The target is a winged helix-turn-helix transcriptional regulator from Eubacteriales.

Target sequence: MTQKNDFYDENAELLKALSNPTRLKIICLLSENKCNVVSIETSLGIKQSNISRQLFVLKSAGIVKGEREGNEIFYEIINEKVIRLVNCLEN

Starting nanobody (VHH), numbered sequentially along the chain: QVQLVETGGGLVQAGGSLRLSCVASGGNFSINAVGWFRQAPGKERDFVAGIELRGGRTYYQDSVKGRFTISRDNAKNTVYLQMNSLKPEDTAVYYCKAAVRDLDTGEPYYGVWGRGTLVTVSS

Predicted complex (target, then binder):
Amino acid sequence: MTQKNDFYDENAELLKALSNPTRLKIICLLSENKCNVVSIETSLGIKQSNISRQLFVLKSAGIVKGEREGNEIFYEIINEKVIRLVNCLEN
Amino acid sequence: QVQLVETGGGLVQAGGSLRLSCVASGGNFSINAVGWFRQAPGKERDFVAGIELRGGRTYYQDSVKGRFTISRDNAKNTVYLQMNSLKPEDTAVYYCKAAVRDLDTGEPYYGVWGRGTLVTVSS
């Protein structure tokens, strides 16, 4: 019986991924529409290299995915709990 | 060739207000985001405020929250920065930046900068 996939361990890792102001800003931005990196950078005023690092963390935690549309990659939230959490934090 | 033009800069006394405008023109483009940045002499260009145009979310640097408001008028293809309660430390050249996609070429979104407009706040 594995011990690594219980409710508390999984949600603690989720919350760690969200416990960063830059990642929260990205998640709030993505909560309404999927978005490419240039638009995230322009909206938040954060350098592309930092955004790429933060998106990697969010992707590794299963919170977002990148999806190719032509020659462009759009990111979107794929974890429904995160969407509900953002709504709770903003309302 | 898309171009961004900022207007509305000038000289104002501390406590005063200015409204900056950013107008995009030139060609067949889609714009997903606009940001305002500023650069004081001898300093790096700093973020001021941004808007994601499809969802309408806005973001502000802490030092301008409650004083500055970014907004849009899609009918005029214009993004504004309303600057209230101006302070001498707000003195800078203000630039708009847009995330733009050329609809004729299908290239990915890229950033375009305006020329800047000078804002001087006297004490």
């Amino acid at each position: 019986m594995t011990q690594k996939n219980d409710f508390y361990d999984e949600n603690a890792e989720l919350l760690k991924a969200l416990s960063n102001p830059t990642r929260l800003k990205i998640i709030c931005l993505l909560s309404e529409n999927k978005c490419n990196v240039v638009s995230i950078e322009t909206s938040l005023g954060i350098k592309q290299s930092n955004i790429s690092r933060q998106l990697f963390v969010l992707k590794s935690a299963g919170i977002v995915k990148g999806e190719r549309e032509g020659n462009e990659i759009f990111y979107e939230i794929i974890n429904e709990k995160v969407i509900r959490l953002v709504n709770c934090l903003e309302n | 060739q898309v171009q961004l033009v900022e207007t509305g800069g000038g000289l104002v006394q501390a406590g005063g207000s200015l409204r900056l405008s950013c107008v995009a023109s030139g060609g067949n483009f889609s714009i997903n985001a606009v940001g305002w940045f500023r650069q004081a002499p001898g300093k790096e260009r700093d973020f001021v405020a941004g808007i994601e145009l499809r969802g309408g979310r806005t973001y502000y640097q802490d030092s301008v929250k409650g004083r500055f408001t970014i907004s849009r008028d899609n009918a005029k293809n214009t993004v504004y920065l309303q600057m209230n309660s101006l302070k001498p430390e707000d003195t800078a050249v203000y630039y708009c930046k847009a995330a733009v996609r050329d609809l004729d070429t299908g290239e990915p979104y890229y950033g375009v900068w305006g020329r800047g407009t000078l804002v001087t706040v006297s004490s």

All structures and binding effects described here are predicted by computation, not measured in a laboratory.

The first mutant, A33V/R57N, is predicted to impair binding severely. In the starting binder, Ala33 of CDR1 rests against the target's Ser39 and Thr42. Arg57 of CDR2 forms salt bridges with target Glu32 and Glu90 and hydrogen-bonds to Ser31 and the Cys28 backbone. A short, neutral asparagine is unlikely to replace that network, and valine may crowd its neighbors. However, the mutant cannot be placed reliably on the target, and the two effects cannot be separated here. The starting design remains the incumbent.

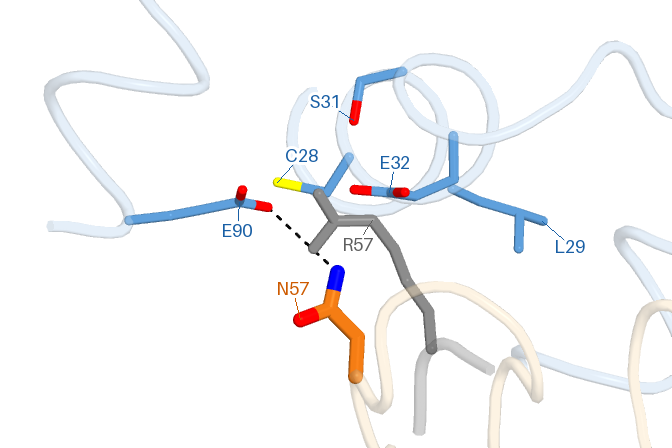
R57N is shown with target Cys28, Leu29, Ser31, Glu32 and Glu90, with the old side chain in gray, the new one in orange and the target's residues in blue. Dashes in these pictures mark polar contacts in a single prediction; the discussion ignores those that don't recur across predictions.

V34L/I51L is expected to reduce affinity sharply and is discarded. Binder positions 34 in CDR1 and 51 in CDR2 only graze target Thr42 and Ser43, respectively, before and after. Elsewhere, binder Asn32 gains a hydrogen bond to target Ser39, while binder Arg57 loses its bond to target Ser31. These shifts hardly explain so large an effect. Perhaps the β-branched residues help support the loops from within the nanobody.

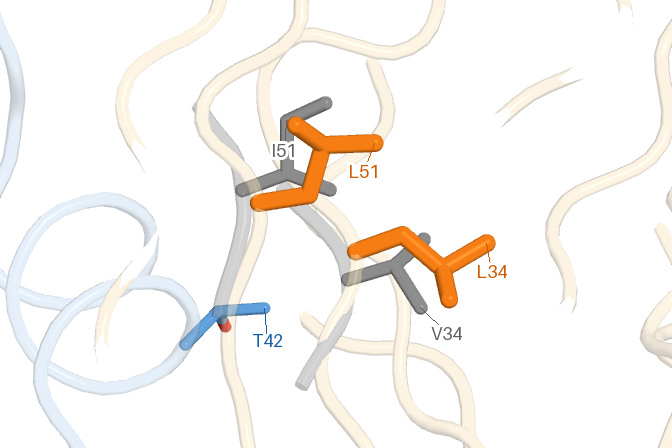
V34L/I51L is shown with target Thr42.

For Y110R, in CDR3, the predicted effect is positive, and this mutant becomes the incumbent. Tyrosine and arginine alike make only marginal contact with target Val38. The mutation trades an aromatic ring for a flexible, positively charged side chain at the edge of the interface, but no direct contact accounts for the gain.

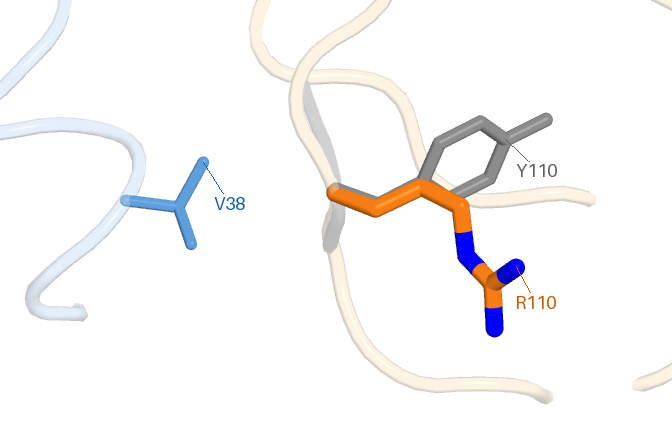
Y110R is shown beside target Val38.

A33Y is predicted to destabilize the complex greatly, so the incumbent keeps Ala33. The alanine's methyl group fits against target Ser39 and Thr42, whereas the tyrosine mutant yields no trustworthy bound model. The likely reason is that this part of CDR1 lies too close to the target helix to accommodate a ring.

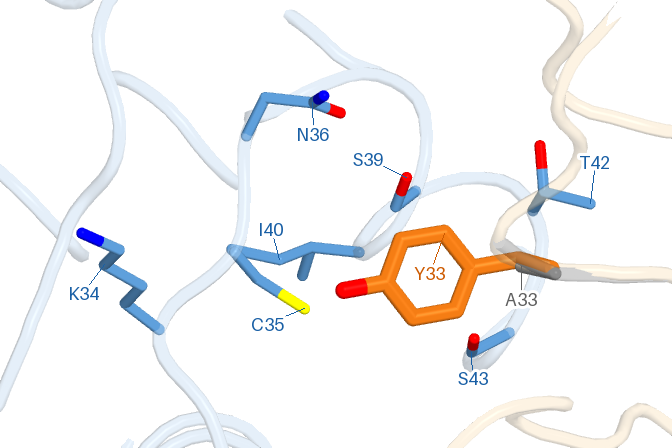
The A33Y mutant is laid onto the incumbent's pose, with nearby target residues including Ser39, Thr42 and Ser43.

E52Q/R54G, both in CDR2, is expected to enhance affinity. Binder Glu52 lies against target Leu29 and Cys35. Gln52 keeps the Leu29 contact and hydrogen-bonds to target Ser43 and the Ser39 backbone. Meanwhile, glycine at binder position 54 gives up the arginine's hydrogen bond to the target's Lys34 backbone and most of its contact with Asn33. A neutral amide, able to donate as well as accept hydrogen bonds, plausibly suits this partly nonpolar patch better than a carboxylate, although neither mutation is tested alone. Both join Y110R in the incumbent.

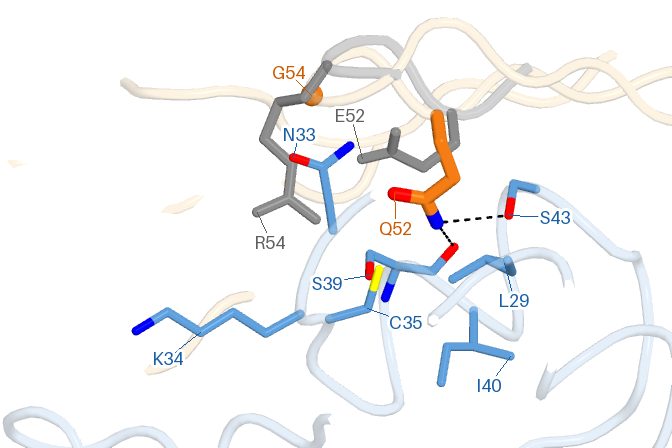
E52Q/R54G is shown among target residues including Leu29, Asn33, Lys34, Cys35, Ser39 and Ser43.

R110K leaves predicted binding essentially unchanged. Lysine preserves the positive charge and, like arginine, only brushes target Val38, so nothing here appears to require a guanidinium group. The incumbent retains Arg110.

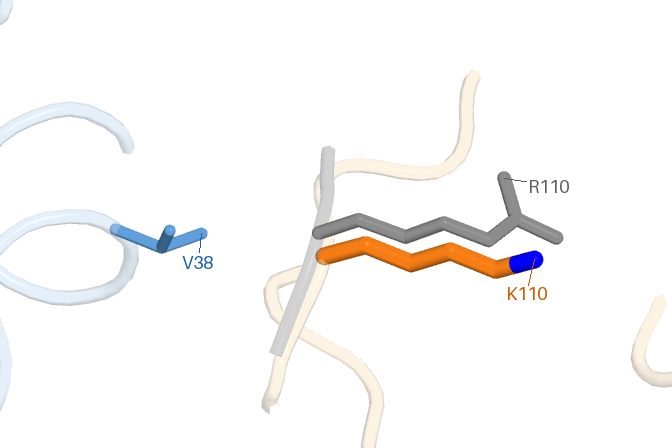
R110K is shown beside target Val38.

Q52Y is predicted to improve binding and is carried forward. The glutamine's hydrogen bonds to target Ser39 and Ser43 are gone. Instead, the tyrosine lies against target Leu29, Asn33 and Cys35 and hydrogen-bonds to the backbone of Asn33 and Lys34. It seems to suit this site by covering nonpolar surface while offering a polar partner to the loop's main chain. Other binder residues also gain: Asn32 now touches and hydrogen-bonds to target Ser39, and Arg57 adds a backbone hydrogen bond with target Glu32.

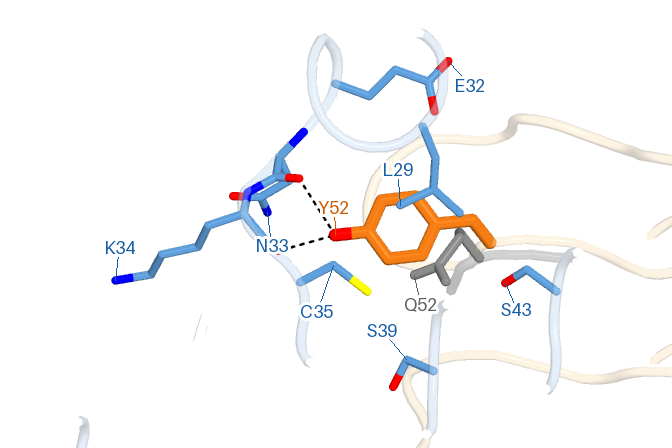
Q52Y is shown among target residues including Leu29, Asn33, Lys34, Cys35, Ser39 and Ser43.

Y52E, which restores the starting residue, is expected to hurt badly. Glutamate still reaches target Leu29 and Cys35 and hydrogen-bonds to Asn33, but it lacks the tyrosine's bonds to the loop backbone. The contacts just gained by binder Asn32 and Arg57 also disappear. Partly burying a charge in place of a ring is probably costly, and Tyr52 stays.

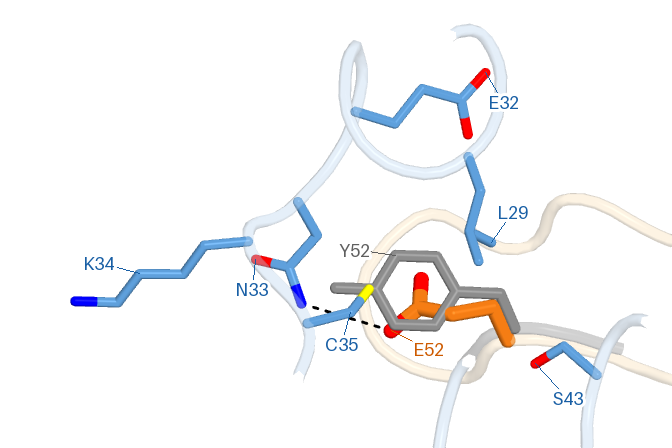
Y52E is shown with target Leu29, Glu32, Asn33, Lys34, Cys35 and Ser43.

The predicted effect of Y52M/K97R is negative. Methionine contacts target Leu29, Cys35, Ser39 and Ser43 without hydrogen-bonding to the loop. In CDR3, Arg97 preserves the lysine's salt bridge to target Glu41 and adds a hydrogen bond to Thr42. Elsewhere, binder Tyr59 loses its bonds to the target backbone at Lys25 and Leu29, and binder Arg57 loses its backbone bond with target Glu32. Nonpolar contact alone may be a poor substitute for tyrosine, but K97R could share the blame. Neither mutation is kept.

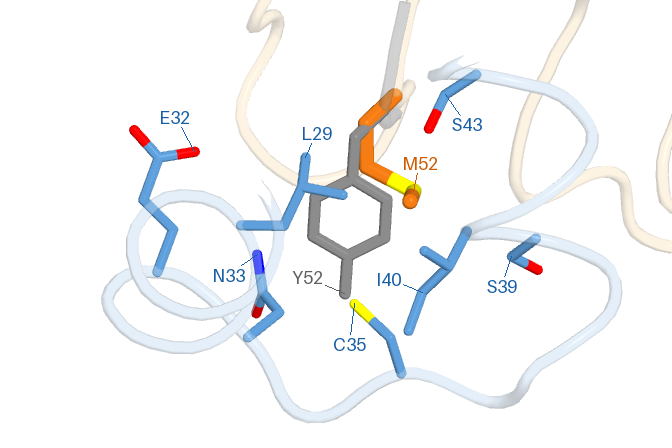
Y52M is shown among target residues including Leu29, Asn33, Cys35, Ser39 and Ser43.

A98V, in CDR3, is expected neither to help nor to hurt appreciably. Both alanine and valine scarcely reach target Thr42, so the extra nonpolar bulk seems to be tolerated without adding to the interface. The incumbent is unchanged.

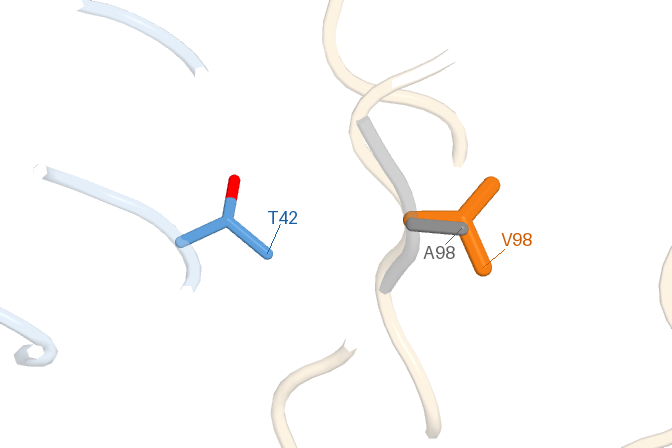
A98V is shown near target Thr42.

G55W/G106A is predicted to destabilize the complex strongly and is set aside. In CDR2, Gly55 hardly meets target Glu32, whereas tryptophan leans on it and hydrogen-bonds to its backbone. Position 106 in CDR3 stays at the fringe of target Asn71. Binder Ala33 gains contact with target Ser43, but binder Asn32 loses its close fit to target Ser39, and the binder's Arg57 loses its backbone hydrogen bonds with target Cys28 and Glu32. The new contacts may come at the expense of better ones, or either loop may need glycine's conformational freedom.

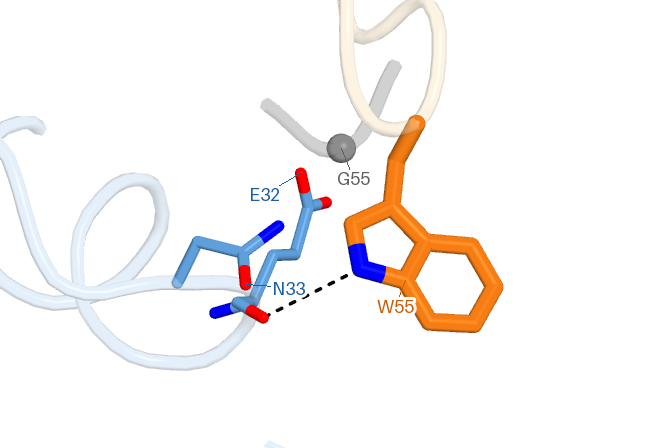
G55W is shown with target Glu32 and Asn33.

I51N is expected to reduce affinity, and the incumbent keeps its isoleucine. Neither side chain makes much contact with target Ser43, yet the rest of CDR2 shifts. Binder Tyr52 gains contact with target Ser39 and binder Arg57 bonds to target Ser31, while the binder's Tyr59 lets go of target Lys25. This suggests an indirect role for Ile51, whose hydrophobic shape may help position the loop.

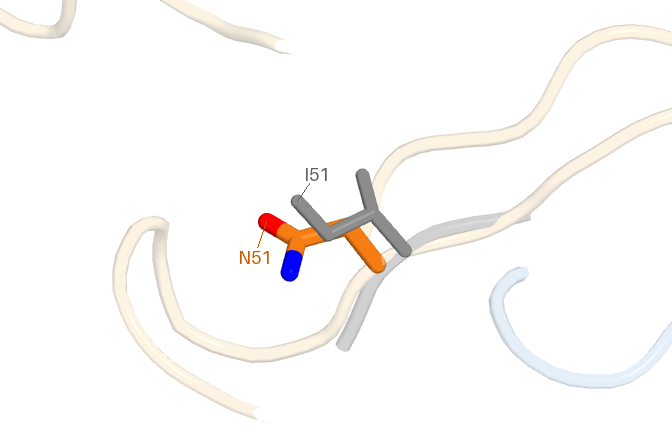
I51N is shown with no target residue close enough to be drawn.

The reversion R110Y has a roughly neutral predicted effect, so Arg110 stays. Contact with target Val38 is again minimal for both residues. The earlier gain from Y110R is not mirrored by a loss now that CDR2 has changed, which suggests that arginine's advantage is either dependent on context or uncertain.

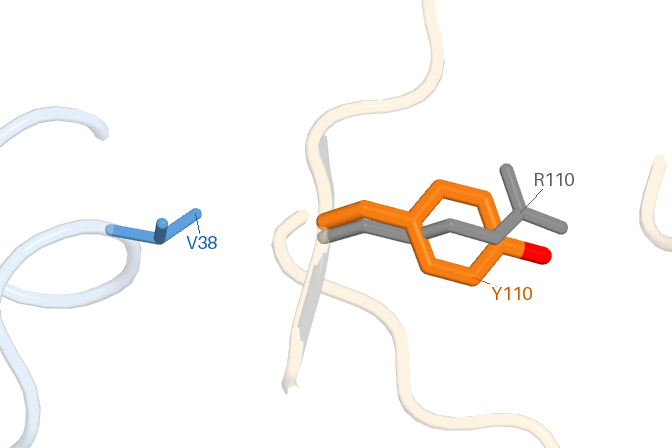
R110Y is shown beside target Val38.

I51Y/G55N is predicted to impair binding and is not adopted. Binder Tyr51 has as little contact with target Ser43 as the isoleucine does. Binder Asn55, replacing a glycine that skims target Glu32, hydrogen-bonds to the target's Leu29 backbone. However, binder Tyr52 no longer rests on target Asn33, and binder Arg57 loses its packing and backbone bond with target Glu32. Either mutation could be distorting CDR2.

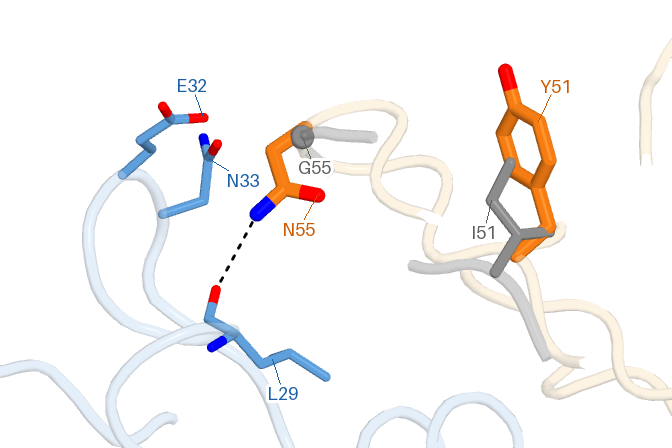
I51Y/G55N is shown with target Leu29, Glu32 and Asn33.

For G50S/Y109F, the predicted effect is negative. In CDR2, Ser50 touches target Ser43 and hydrogen-bonds to its backbone, where glycine makes almost no contact. In CDR3, Phe109 retains the tyrosine's contacts with target Asn36 and Glu72, including the backbone hydrogen bond to Glu72, but no longer meets Phe74. The cost could come from that loss or from crowding by the serine. The incumbent keeps Gly50 and Tyr109.

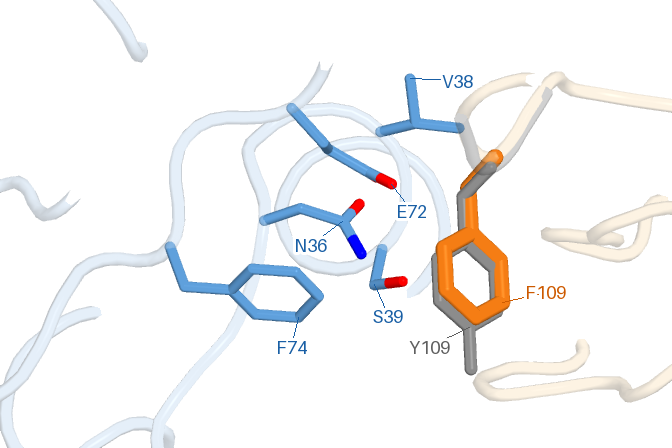
Y109F is shown with target Asn36, Val38, Ser39, Glu72 and Phe74.

G35S, in CDR1, is expected to leave affinity about the same. Where glycine is only just within reach of target Thr42, serine presses against it and hydrogen-bonds to its backbone. Binder Tyr109 also gains contact with target Val38, but binder Phe37 and Lys97 lose theirs with target Gly45 and Thr42, respectively. The gains and losses appear to cancel, and the mutation is not carried forward.

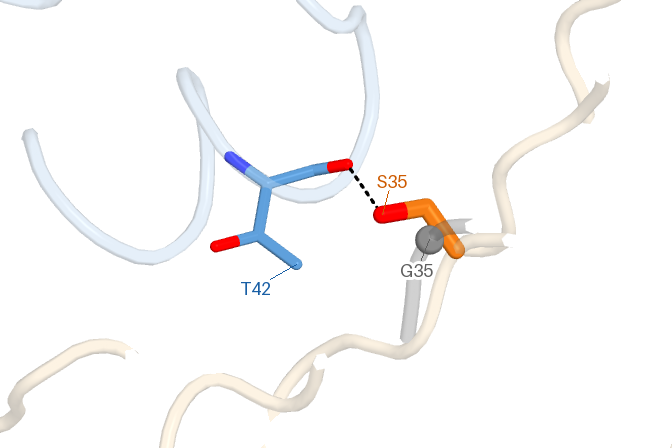
G35S is shown next to target Thr42.

N32Y/R57N is predicted to impair binding greatly. In CDR1, tyrosine gives up Asn32's hydrogen bond to target Ser39 and nearly all contact with it. In CDR2, Asn57 merely rests against target Leu29, without the arginine's salt bridges to Glu32 and Glu90 or its backbone hydrogen bonds. Binder Tyr59 also loses its bonds to target Lys25 and Leu29. Removing the positive charge from this acidic patch is a likely cause, though R57N is never tested alone. The incumbent stands.

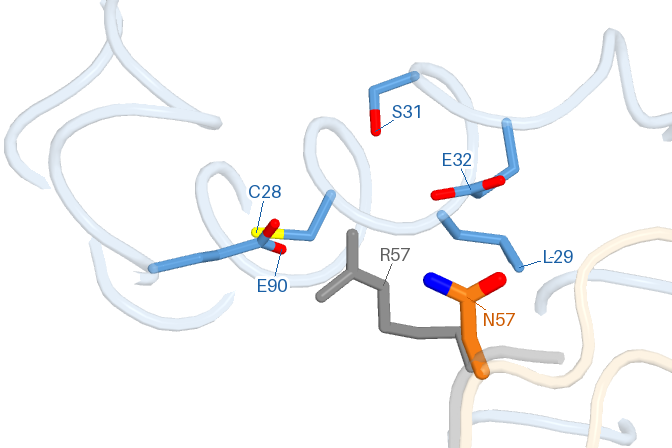
R57N is shown with target Cys28, Leu29, Ser31, Glu32 and Glu90.

A33V on its own is expected to reduce affinity steeply and is rejected. Valine keeps the alanine's contacts with target Ser39 and Thr42 and adds Ser43, but its neighbors rearrange. Binder Tyr52 gains contact with target Glu32 and a hydrogen bond to Asn33 while losing its bond to the Lys34 backbone. Binder Asn32 loosens from target Ser39, and binder Arg57 loses its backbone bond with target Glu32. Together with A33Y, this suggests that even modest extra bulk at this position disturbs the fit.

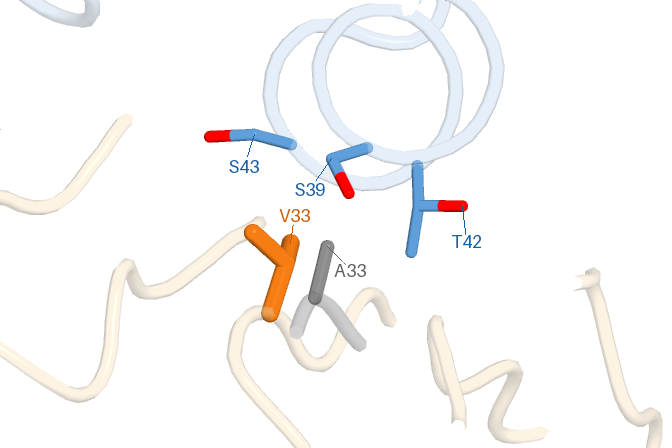
A33V is shown with target Ser39, Thr42 and Ser43.

The best design overall is the last incumbent, which carries E52Y/R54G/Y110R relative to the start. It is predicted to bind far better than the starting nanobody, and its interface is modelled with confidence.

Final sequence: QVQLVETGGGLVQAGGSLRLSCVASGGNFSINAVGWFRQAPGKERDFVAGIYLGGGRTYYQDSVKGRFTISRDNAKNTVYLQMNSLKPEDTAVYYCKAAVRDLDTGEPYRGVWGRGTLVTVSS

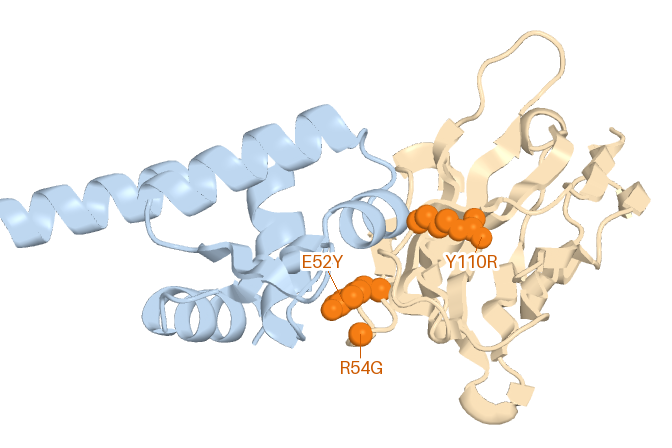
The final complex is shown with the target in pale blue, the binder in pale orange and the side chains that differ from the start as orange spheres.

Against this target, the predictions favor a binder anchored by CDR2. The clearest preference is for tyrosine at binder position 52, where a neutral aromatic side chain covers target Leu29 and Cys35 and hydrogen-bonds to the backbone of Asn33 and Lys34. The models also support a long, positive side chain at 57 to pair with target Glu32 and Glu90. Beside it, binder Tyr59 spans target Lys25, Leu29, Ser43 and Leu44, while the nanobody's framework residues Phe37 and Phe47 together cover the target from Ser43 to Gly45. These aromatic residues are never mutated, so their value is inferred from contacts alone.

In CDR1, the predictions favor a small alanine at 33, against target Ser39 and Thr42, with binder Asn32 as a polar partner for Ser39. In CDR3, they retain a positive residue at 97 for target Glu41, Ala99 against target Val38 and Ser39, and Pro108 and Tyr109 against the target surface formed by Asn36, Asn71, Glu72 and Phe74. Binder position 110 appears permissive, and Gly54 is compatible with the best design, although its own contribution is unresolved.

The predictions argue against extra bulk at binder position 33 and a negative charge at 52. Every mutant that replaces Ile51, Gly55 or Arg57 also fares worse, though the last two are changed only alongside other mutations. A new hydrogen bond or contact is not enough to raise predicted affinity, so each should be weighed against what it displaces around the binder's Tyr52, Arg57 and Tyr59.